# Side-chain replacements in a nanobody modelled against acyl carrier protein

The target is acyl carrier protein from Alphaproteobacteria.

Target sequence: MSYTTLRSFISEEFAPDISPENLSDDLDLIETGIVDSLGVLKLIAFLEGEFDLNITPDELDADLYRTIGLIEAMITSKQMKVAV

Starting nanobody, numbered sequentially along the chain: QVQLVESGGGLVQPGGSLRLSCAASGFEEYAPYVPVMGWFRQAPGQGLEAVAAILRKSGSTYYADSVKGRFTISRDNSKNTLYLQMNSLRAEDTAVYYCAALLYRGRRHSSFLDYWGQGTLVTVSS

In silico complex, binder last:
Amino acid sequence: MSYTTLRSFISEEFAPDISPENLSDDLDLIETGIVDSLGVLKLIAFLEGEFDLNITPDELDADLYRTIGLIEAMITSKQMKVAV
Amino acid sequence: QVQLVESGGGLVQPGGSLRLSCAASGFEEYAPYVPVMGWFRQAPGQGLEAVAAILRKSGSTYYADSVKGRFTISRDNSKNTLYLQMNSLRAEDTAVYYCAALLYRGRRHSSFLDYWGQGTLVTVSS
């Protein structure tokens, strides 16, 4: 819900044949080929721009972006730090 | 208009070094929308692989696992030039290397504009 923009972005940019509501939170975006190495960089750029996040060097690990659930957890964690 | 021009490719022996350059121009109109610049490569018969990138907002650098510790990406903002220092080169690094700019345009149909250079060939061979 709070991350409807994330699901829409992933659907529109990487998986146009899958509507945002049909993207499972635990779907492996990398293993399925939905997001390749170029896609991970685009996803990170989207997160920095859309959610005003600063992605650190230790957060440039593709495994951190493997599922929508992981990405949502990262957004929540970083937004809580910015608010403090 | 956006233009990316790569240079510095060539033939080098295993264990050697090369420094690639990418001269960028025409991004002034898009400055707040160029969140990622980087180097990508494509070996014959293979798909495109991200090699290294710089995130504009954080300044953080990305490297593929296959090149970590051997390659260094850097940017000289005064020259508007992106560099890739490639050390300890291996035969597996043989590819056409492309400079790219990934412009995020906000939430819309096709959120990204991808700009690519013409490519520069790196051959690592005895």

All structures and outcomes here are computed predictions, not measurements, and real binding may differ.

1. The first step combines p.Ser60Phe in CDR2 with p.Phe112Glu in CDR3. Binder Ser60 hydrogen-bonds to the backbone of target Ile55 and touches Pro57, while binder Phe112 rests against target Phe9, Lys42 and Ala45. The modelled interaction gets much weaker, and both replacements are dropped. No reliable pose emerges, though a charge in a partly nonpolar site and a lost hydrogen bond are both plausible costs.

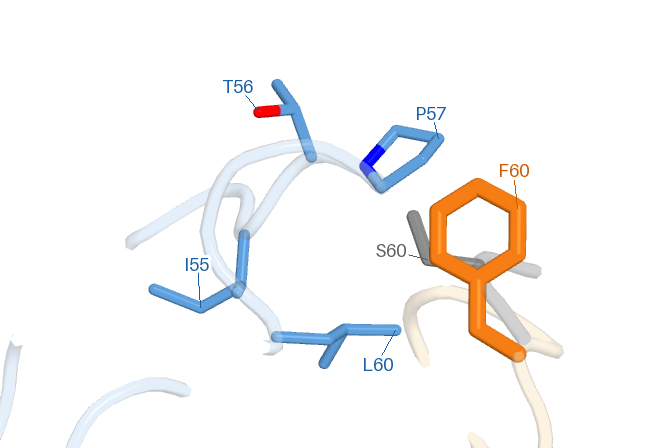
Replacement p.Ser60Phe near target Ile55 and Pro57, with the old side chain gray, the new one orange and target residues blue. The close-ups each come from a single predicted structure, whose polar contacts are dashed; the description keeps to bonds found in a majority of the models.

2. Next come p.Leu102Val and p.Arg107Leu in CDR3. The leucine contacts target Leu38; the arginine lies along target Thr5, Ser8, Phe9, Phe46 and Glu50 and forms a salt bridge with Glu12. The pair weakens the modelled interaction and is discarded. The new pose is uncertain, but shorter reach or the missing positive charge may contribute.

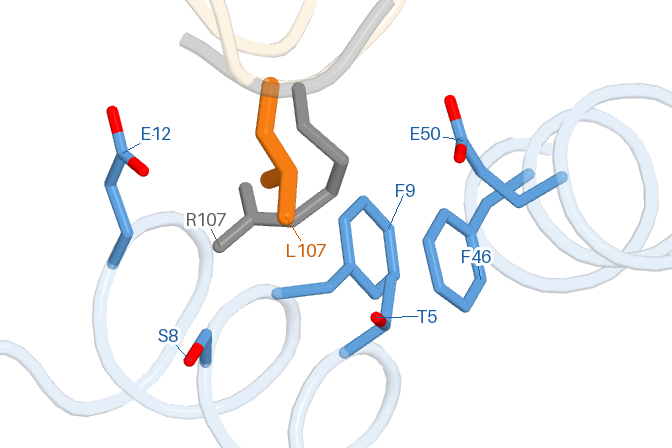
Replacement p.Arg107Leu near target Phe9, Glu12, Phe46 and Glu50.

3. In CDR2, p.Leu55Asn accompanies p.Ser60Gln. The leucine sits among target Ile44, Glu48, Ile55 and Leu60, and the serine bonds to the target backbone nearby. A much weaker modelled interaction results, and neither is kept. The binder cannot be placed confidently; a polar amide probably suits the leucine's hydrophobic site poorly, although the glutamine may share responsibility.

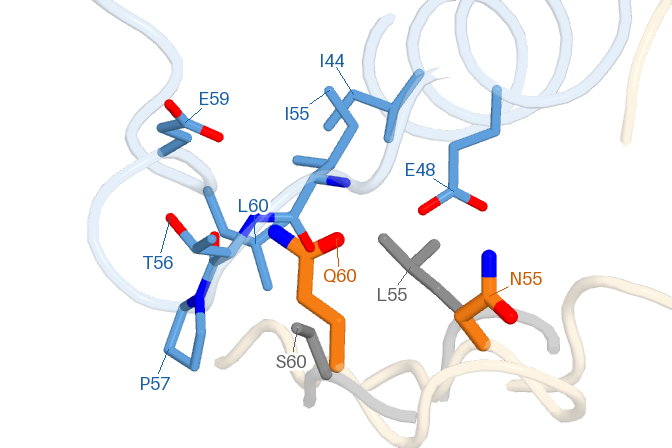
Replacements p.Leu55Asn and p.Ser60Gln, laid onto the earlier pose, near target Ile44, Ile55 and Pro57.

4. This step makes p.Leu102Trp and p.Phe112Ile, where the leucine touches target Leu38 and the phenylalanine meets target Phe9, Lys42 and Ala45. The modelled interaction gets weaker, so the starting design stands. With no dependable pose, one can only infer that shape matters here, since both new residues remain hydrophobic.

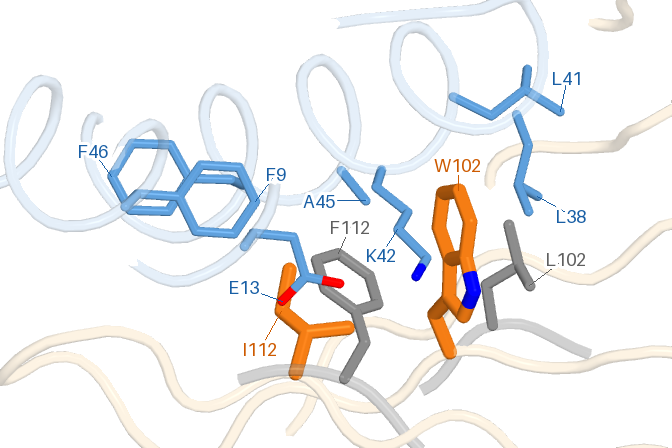
Replacements p.Leu102Trp and p.Phe112Ile near target Phe9, Leu38, Lys42 and Ala45.

5. The single replacement p.Arg108Ser removes a CDR3 arginine that only grazes target Glu12. The modelled interaction is essentially unchanged, and the arginine stays. Serine finds no lasting contact, and binder Arg107 leaves target Phe46, suggesting that position 108 contributes little.

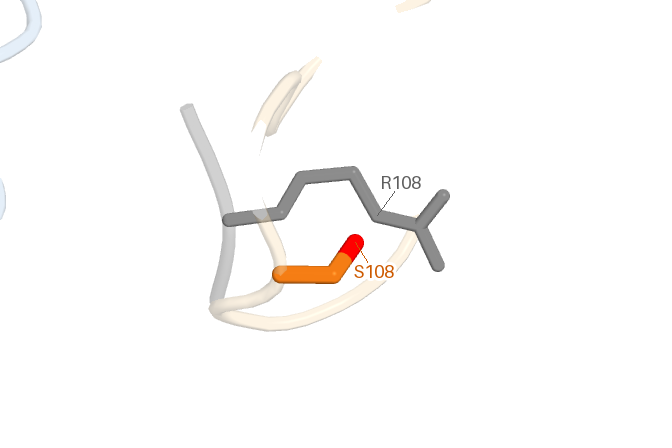
Replacement p.Arg108Ser, with no target residue close enough to draw.

6. With p.Leu55Phe, an aromatic ring replaces the leucine lying against target Ile44, Glu48, Ile55 and Leu60. The modelled interaction gets stronger, making this the best design so far. Binder Phe55 contacts target Leu41, Ile44, Ala45 and Leu60. Its broader surface probably covers this hydrophobic helix face better, outweighing contacts lost elsewhere with target Leu53 and Ser8.

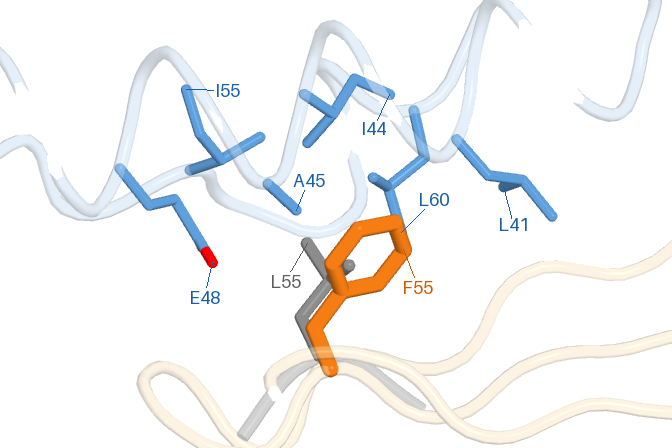
Replacement p.Leu55Phe near target Leu41, Ile44, Ala45 and Leu60.

7. Here p.Pro35Ala in CDR1 joins p.Ser110Met in CDR3. The proline rests on target Ala45, and the serine brushes target Glu13. Together they strengthen the modelled interaction, and both are carried forward. Alanine scarcely reaches target Ala45, while methionine meets target Thr5, Phe9 and Glu12 as binder Arg107 leaves Thr5. Added packing or a freer CDR1 backbone could help, but the effects cannot be separated.

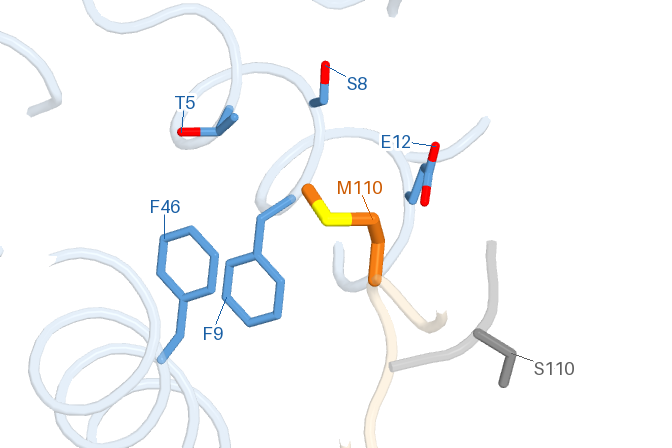
Replacement p.Ser110Met near target Thr5, Phe9 and Glu12, with the old binder laid onto the new pose.

8. The next pair is p.Met110Asp and p.Phe112Tyr. The methionine touches target Thr5, Phe9 and Glu12; the phenylalanine contacts target Phe9, Lys42 and Ala45, its backbone bonding to Glu13. The modelled interaction becomes much weaker, and the pair is dropped. Aspartate has no stable partner, while tyrosine bonds to the backbone of target Lys42 but loses Phe9 and Glu13. Repulsion from the target's glutamates and a poorly accommodated hydroxyl are both possible causes.

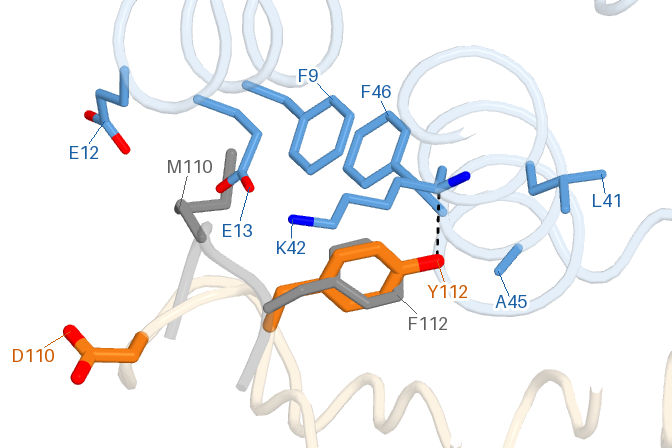
Replacements p.Met110Asp and p.Phe112Tyr near target Phe9, Glu12, Glu13 and Lys42.

9. In CDR2, p.Ser60Ile and p.Tyr62Trp alter a serine bonded to the backbone of target Ile55 and a tyrosine lying on target Leu41 and Leu60. Little changes in the strength of the modelled interaction, and neither is adopted. Tryptophan keeps the tyrosine's partners, while isoleucine meets target Thr56, Pro57 and Leu60, perhaps offsetting the lost hydrogen bond.

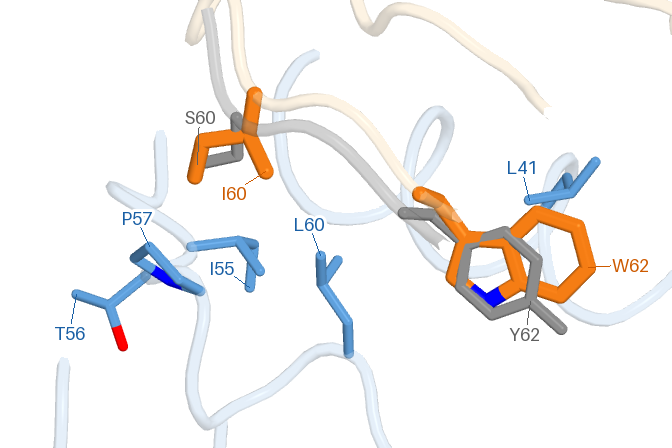
Replacements p.Ser60Ile and p.Tyr62Trp near target Leu41, Pro57 and Leu60.

10. This step pairs p.Arg56Ile, at a CDR2 position without persistent target contact, with p.Met110Gly, which removes the side chain touching target Thr5, Phe9 and Glu12. The modelled interaction holds level, leaving the best design so far in place. Isoleucine is also unengaged, and glycine only skims target Phe9, Glu13 and Phe46. The methionine's packing appears dispensable, although shifted contacts at binder Lys57 and Tyr104 may compensate.

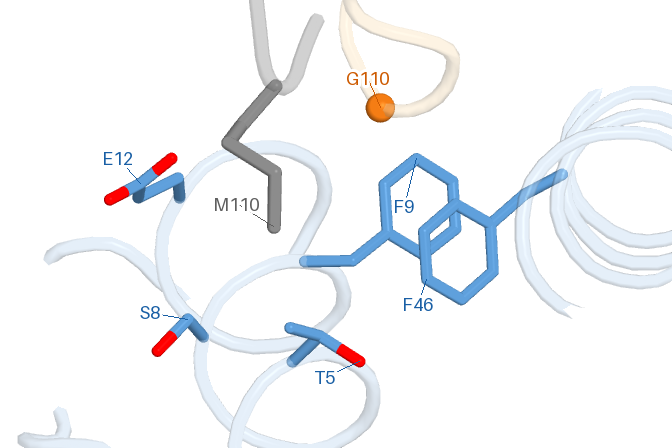
Replacement p.Met110Gly near target Thr5, Phe9 and Glu12.

11. In CDR3, p.Gly106Pro comes with p.Met110Ser. The glycine lightly touches target Glu50, and the methionine lies on target Thr5, Phe9 and Glu12. A stronger modelled interaction follows, and both are kept. Serine makes no regular contact, but proline rests on target Gly49, and binder Arg107 gains backbone-mediated hydrogen bonds with target Glu50. Proline may steady the loop at this helix end, though this step does not isolate it.

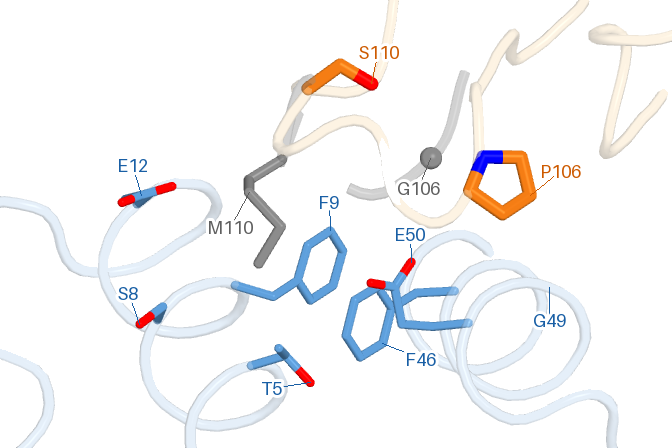
Replacements p.Gly106Pro and p.Met110Ser near target Phe9, Gly49 and Glu50.

12. Replacements p.Phe55Ile and p.Ser60Asn change the ring covering target Leu41, Ile44, Ala45, Glu48 and Leu60 and the serine bonded to the backbone of target Ile55. The modelled interaction stays about as strong, and neither is retained. The new isoleucine makes only glancing contacts, while asparagine preserves the hydrogen bond and adds target Pro57. A smaller hydrophobic residue may suffice, or the asparagine may make up a loss.

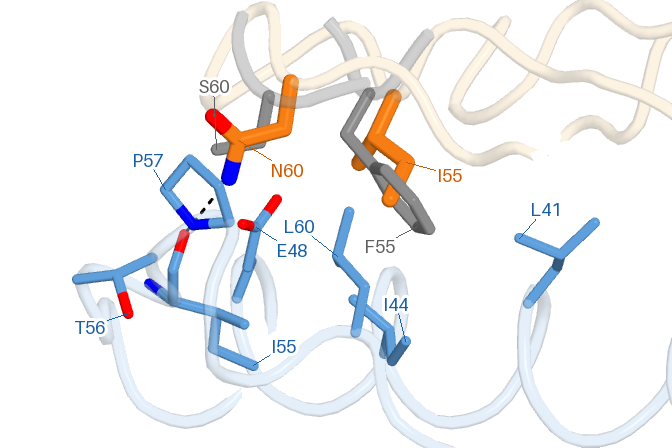
Replacements p.Phe55Ile and p.Ser60Asn near target Leu41, Ile44, Ile55 and Pro57.

13. Next, p.Pro106Leu and p.Ser111Arg replace the proline on target Gly49 and a CDR3 serine grazing target Glu13. The modelled interaction gets weaker, and both are set aside. Leucine finds no consistent partner, and arginine only brushes target Glu12. Binder Tyr104 and Arg107 each lose a hydrogen bond to target Glu50, possibly because the loop shifts.

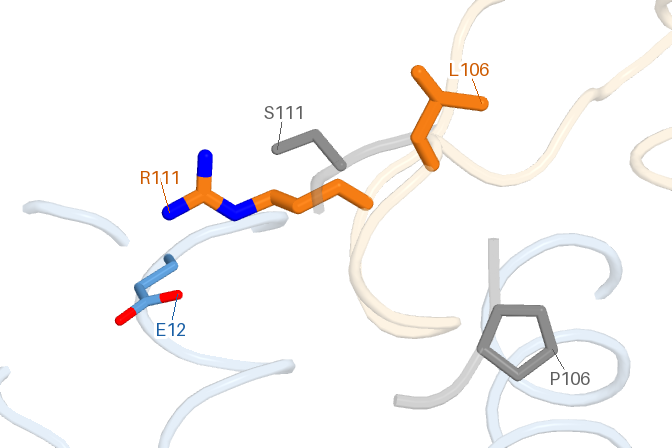
Replacements p.Pro106Leu and p.Ser111Arg near target Glu12, with the old binder laid onto the new pose.

14. On its own, p.Phe55Thr replaces the ring contacting target Leu41, Ile44, Ala45, Glu48 and Leu60. This greatly weakens the modelled interaction, so phenylalanine remains. Threonine just reaches target Ile44 and Glu48, and binder Arg107 loses its hold on target Glu50. Since the similarly branched isoleucine is tolerated in step 12, the likely problem is too little nonpolar surface.

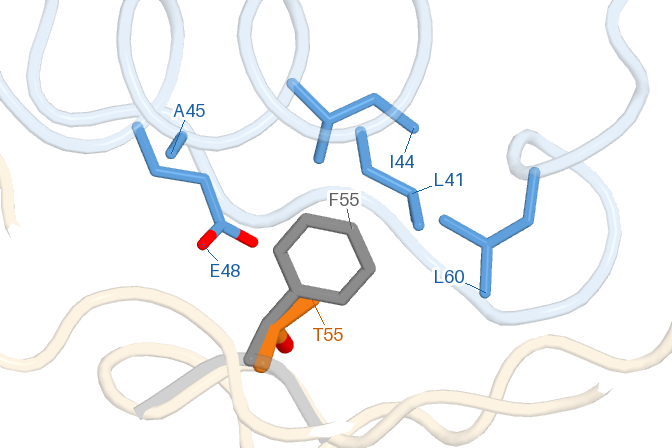
Replacement p.Phe55Thr near target Leu41, Ile44, Glu48 and Leu60.

15. Another single replacement, p.Pro106Thr, alters the residue resting on target Gly49. The modelled interaction comes out weaker, and proline is kept. Threonine has no stable contact, binder Tyr104 leaves target Phe46, and the same bonds to target Glu50 disappear as in step 13. This suggests that proline helps position its neighbours.

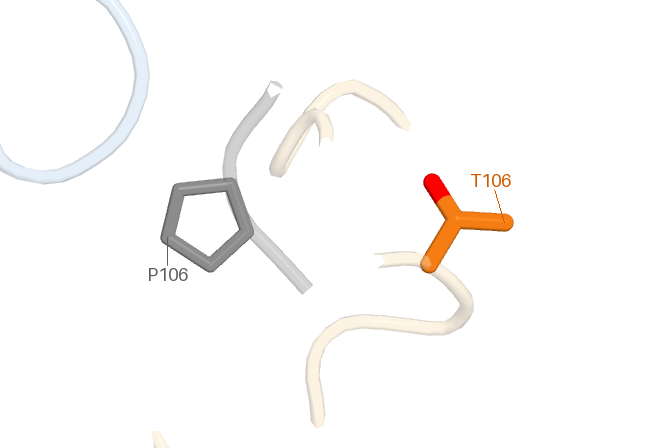
Replacement p.Pro106Thr, with the old binder laid onto the new pose and no target residue close enough to draw.

16. This step combines p.Lys57Tyr and p.Phe112Glu. The CDR2 lysine lies against target Glu48 and forms a salt bridge with Asp52; the phenylalanine contacts target Phe9, Glu13, Lys42 and Ala45. The modelled interaction gets far weaker, and both are rejected. Neither new residue engages the target steadily. The lost salt bridge and a negative charge replacing the ring beside target Glu13 may both matter; as in step 1, the glutamate is not tested alone.

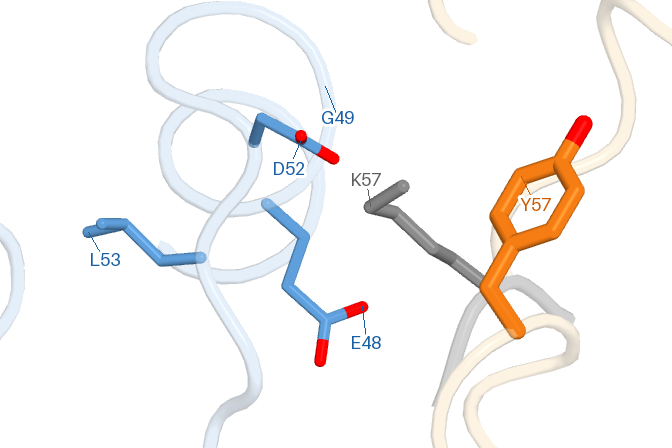
Replacement p.Lys57Tyr near target Glu48 and Asp52.

17. Here p.Thr61Ile in CDR2 accompanies p.Pro106Tyr. The threonine skims target Leu60, and the proline sits on target Gly49. No appreciable change in the modelled interaction follows, and neither is adopted. Isoleucine remains marginal, and tyrosine has no lasting contact. Binder Arg107 releases target Glu50 while binder Arg105 forms a salt bridge with it, which may compensate for losing proline.

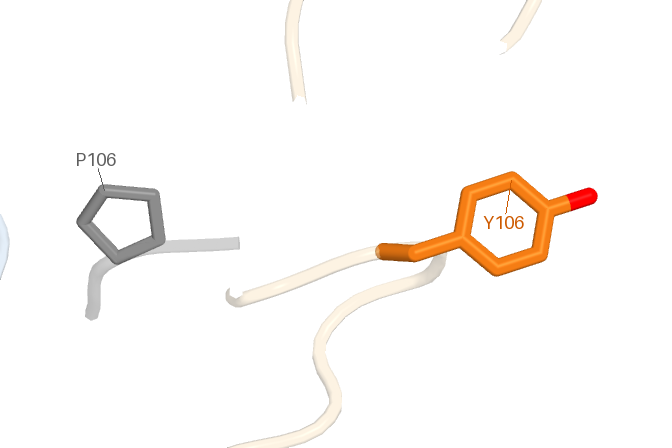
Replacement p.Pro106Tyr, with the old binder laid onto the new pose and no target residue near enough to show.

The best design overall comes from step 11 and carries p.Pro35Ala, p.Leu55Phe and p.Gly106Pro, with position 110 back to serine. Its modelled interaction is much stronger than the starting design's, and its interface is predicted with moderate confidence.

Final sequence: QVQLVESGGGLVQPGGSLRLSCAASGFEEYAPYVAVMGWFRQAPGQGLEAVAAIFRKSGSTYYADSVKGRFTISRDNSKNTLYLQMNSLRAEDTAVYYCAALLYRPRRHSSFLDYWGQGTLVTVSS

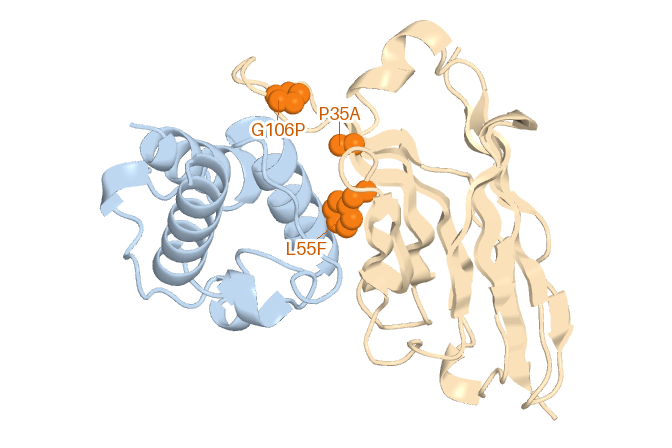
The whole final complex, with the target pale blue, the binder pale orange and side chains that differ from the start as orange spheres.

Against this target, the predictions favor hydrophobic cover for target Leu38, Leu41, Ile44, Ala45 and Leu60. A large nonpolar residue at binder position 55, preferably phenylalanine, supplies it alongside binder Phe40, Tyr62 and Leu102. They also favor retaining binder Phe112 against target Phe9 and Lys42, although that evidence comes entirely from paired replacements. Proline is preferred at binder position 106, apparently helping Tyr104 and Arg107 engage target Glu50. Around this core, binder Lys57 and Asp114 pair with target Asp52 and Lys42 respectively, though neither bridge is tested alone.

Binder positions 56, 61 and 108 appear permissive, as does 110 with the uncharged residues tried. The predictions argue against a small polar residue at binder position 55, against loop changes that loosen contact with target Glu50 without compensation and, less certainly, against acidic side chains facing target Glu12 and Glu13.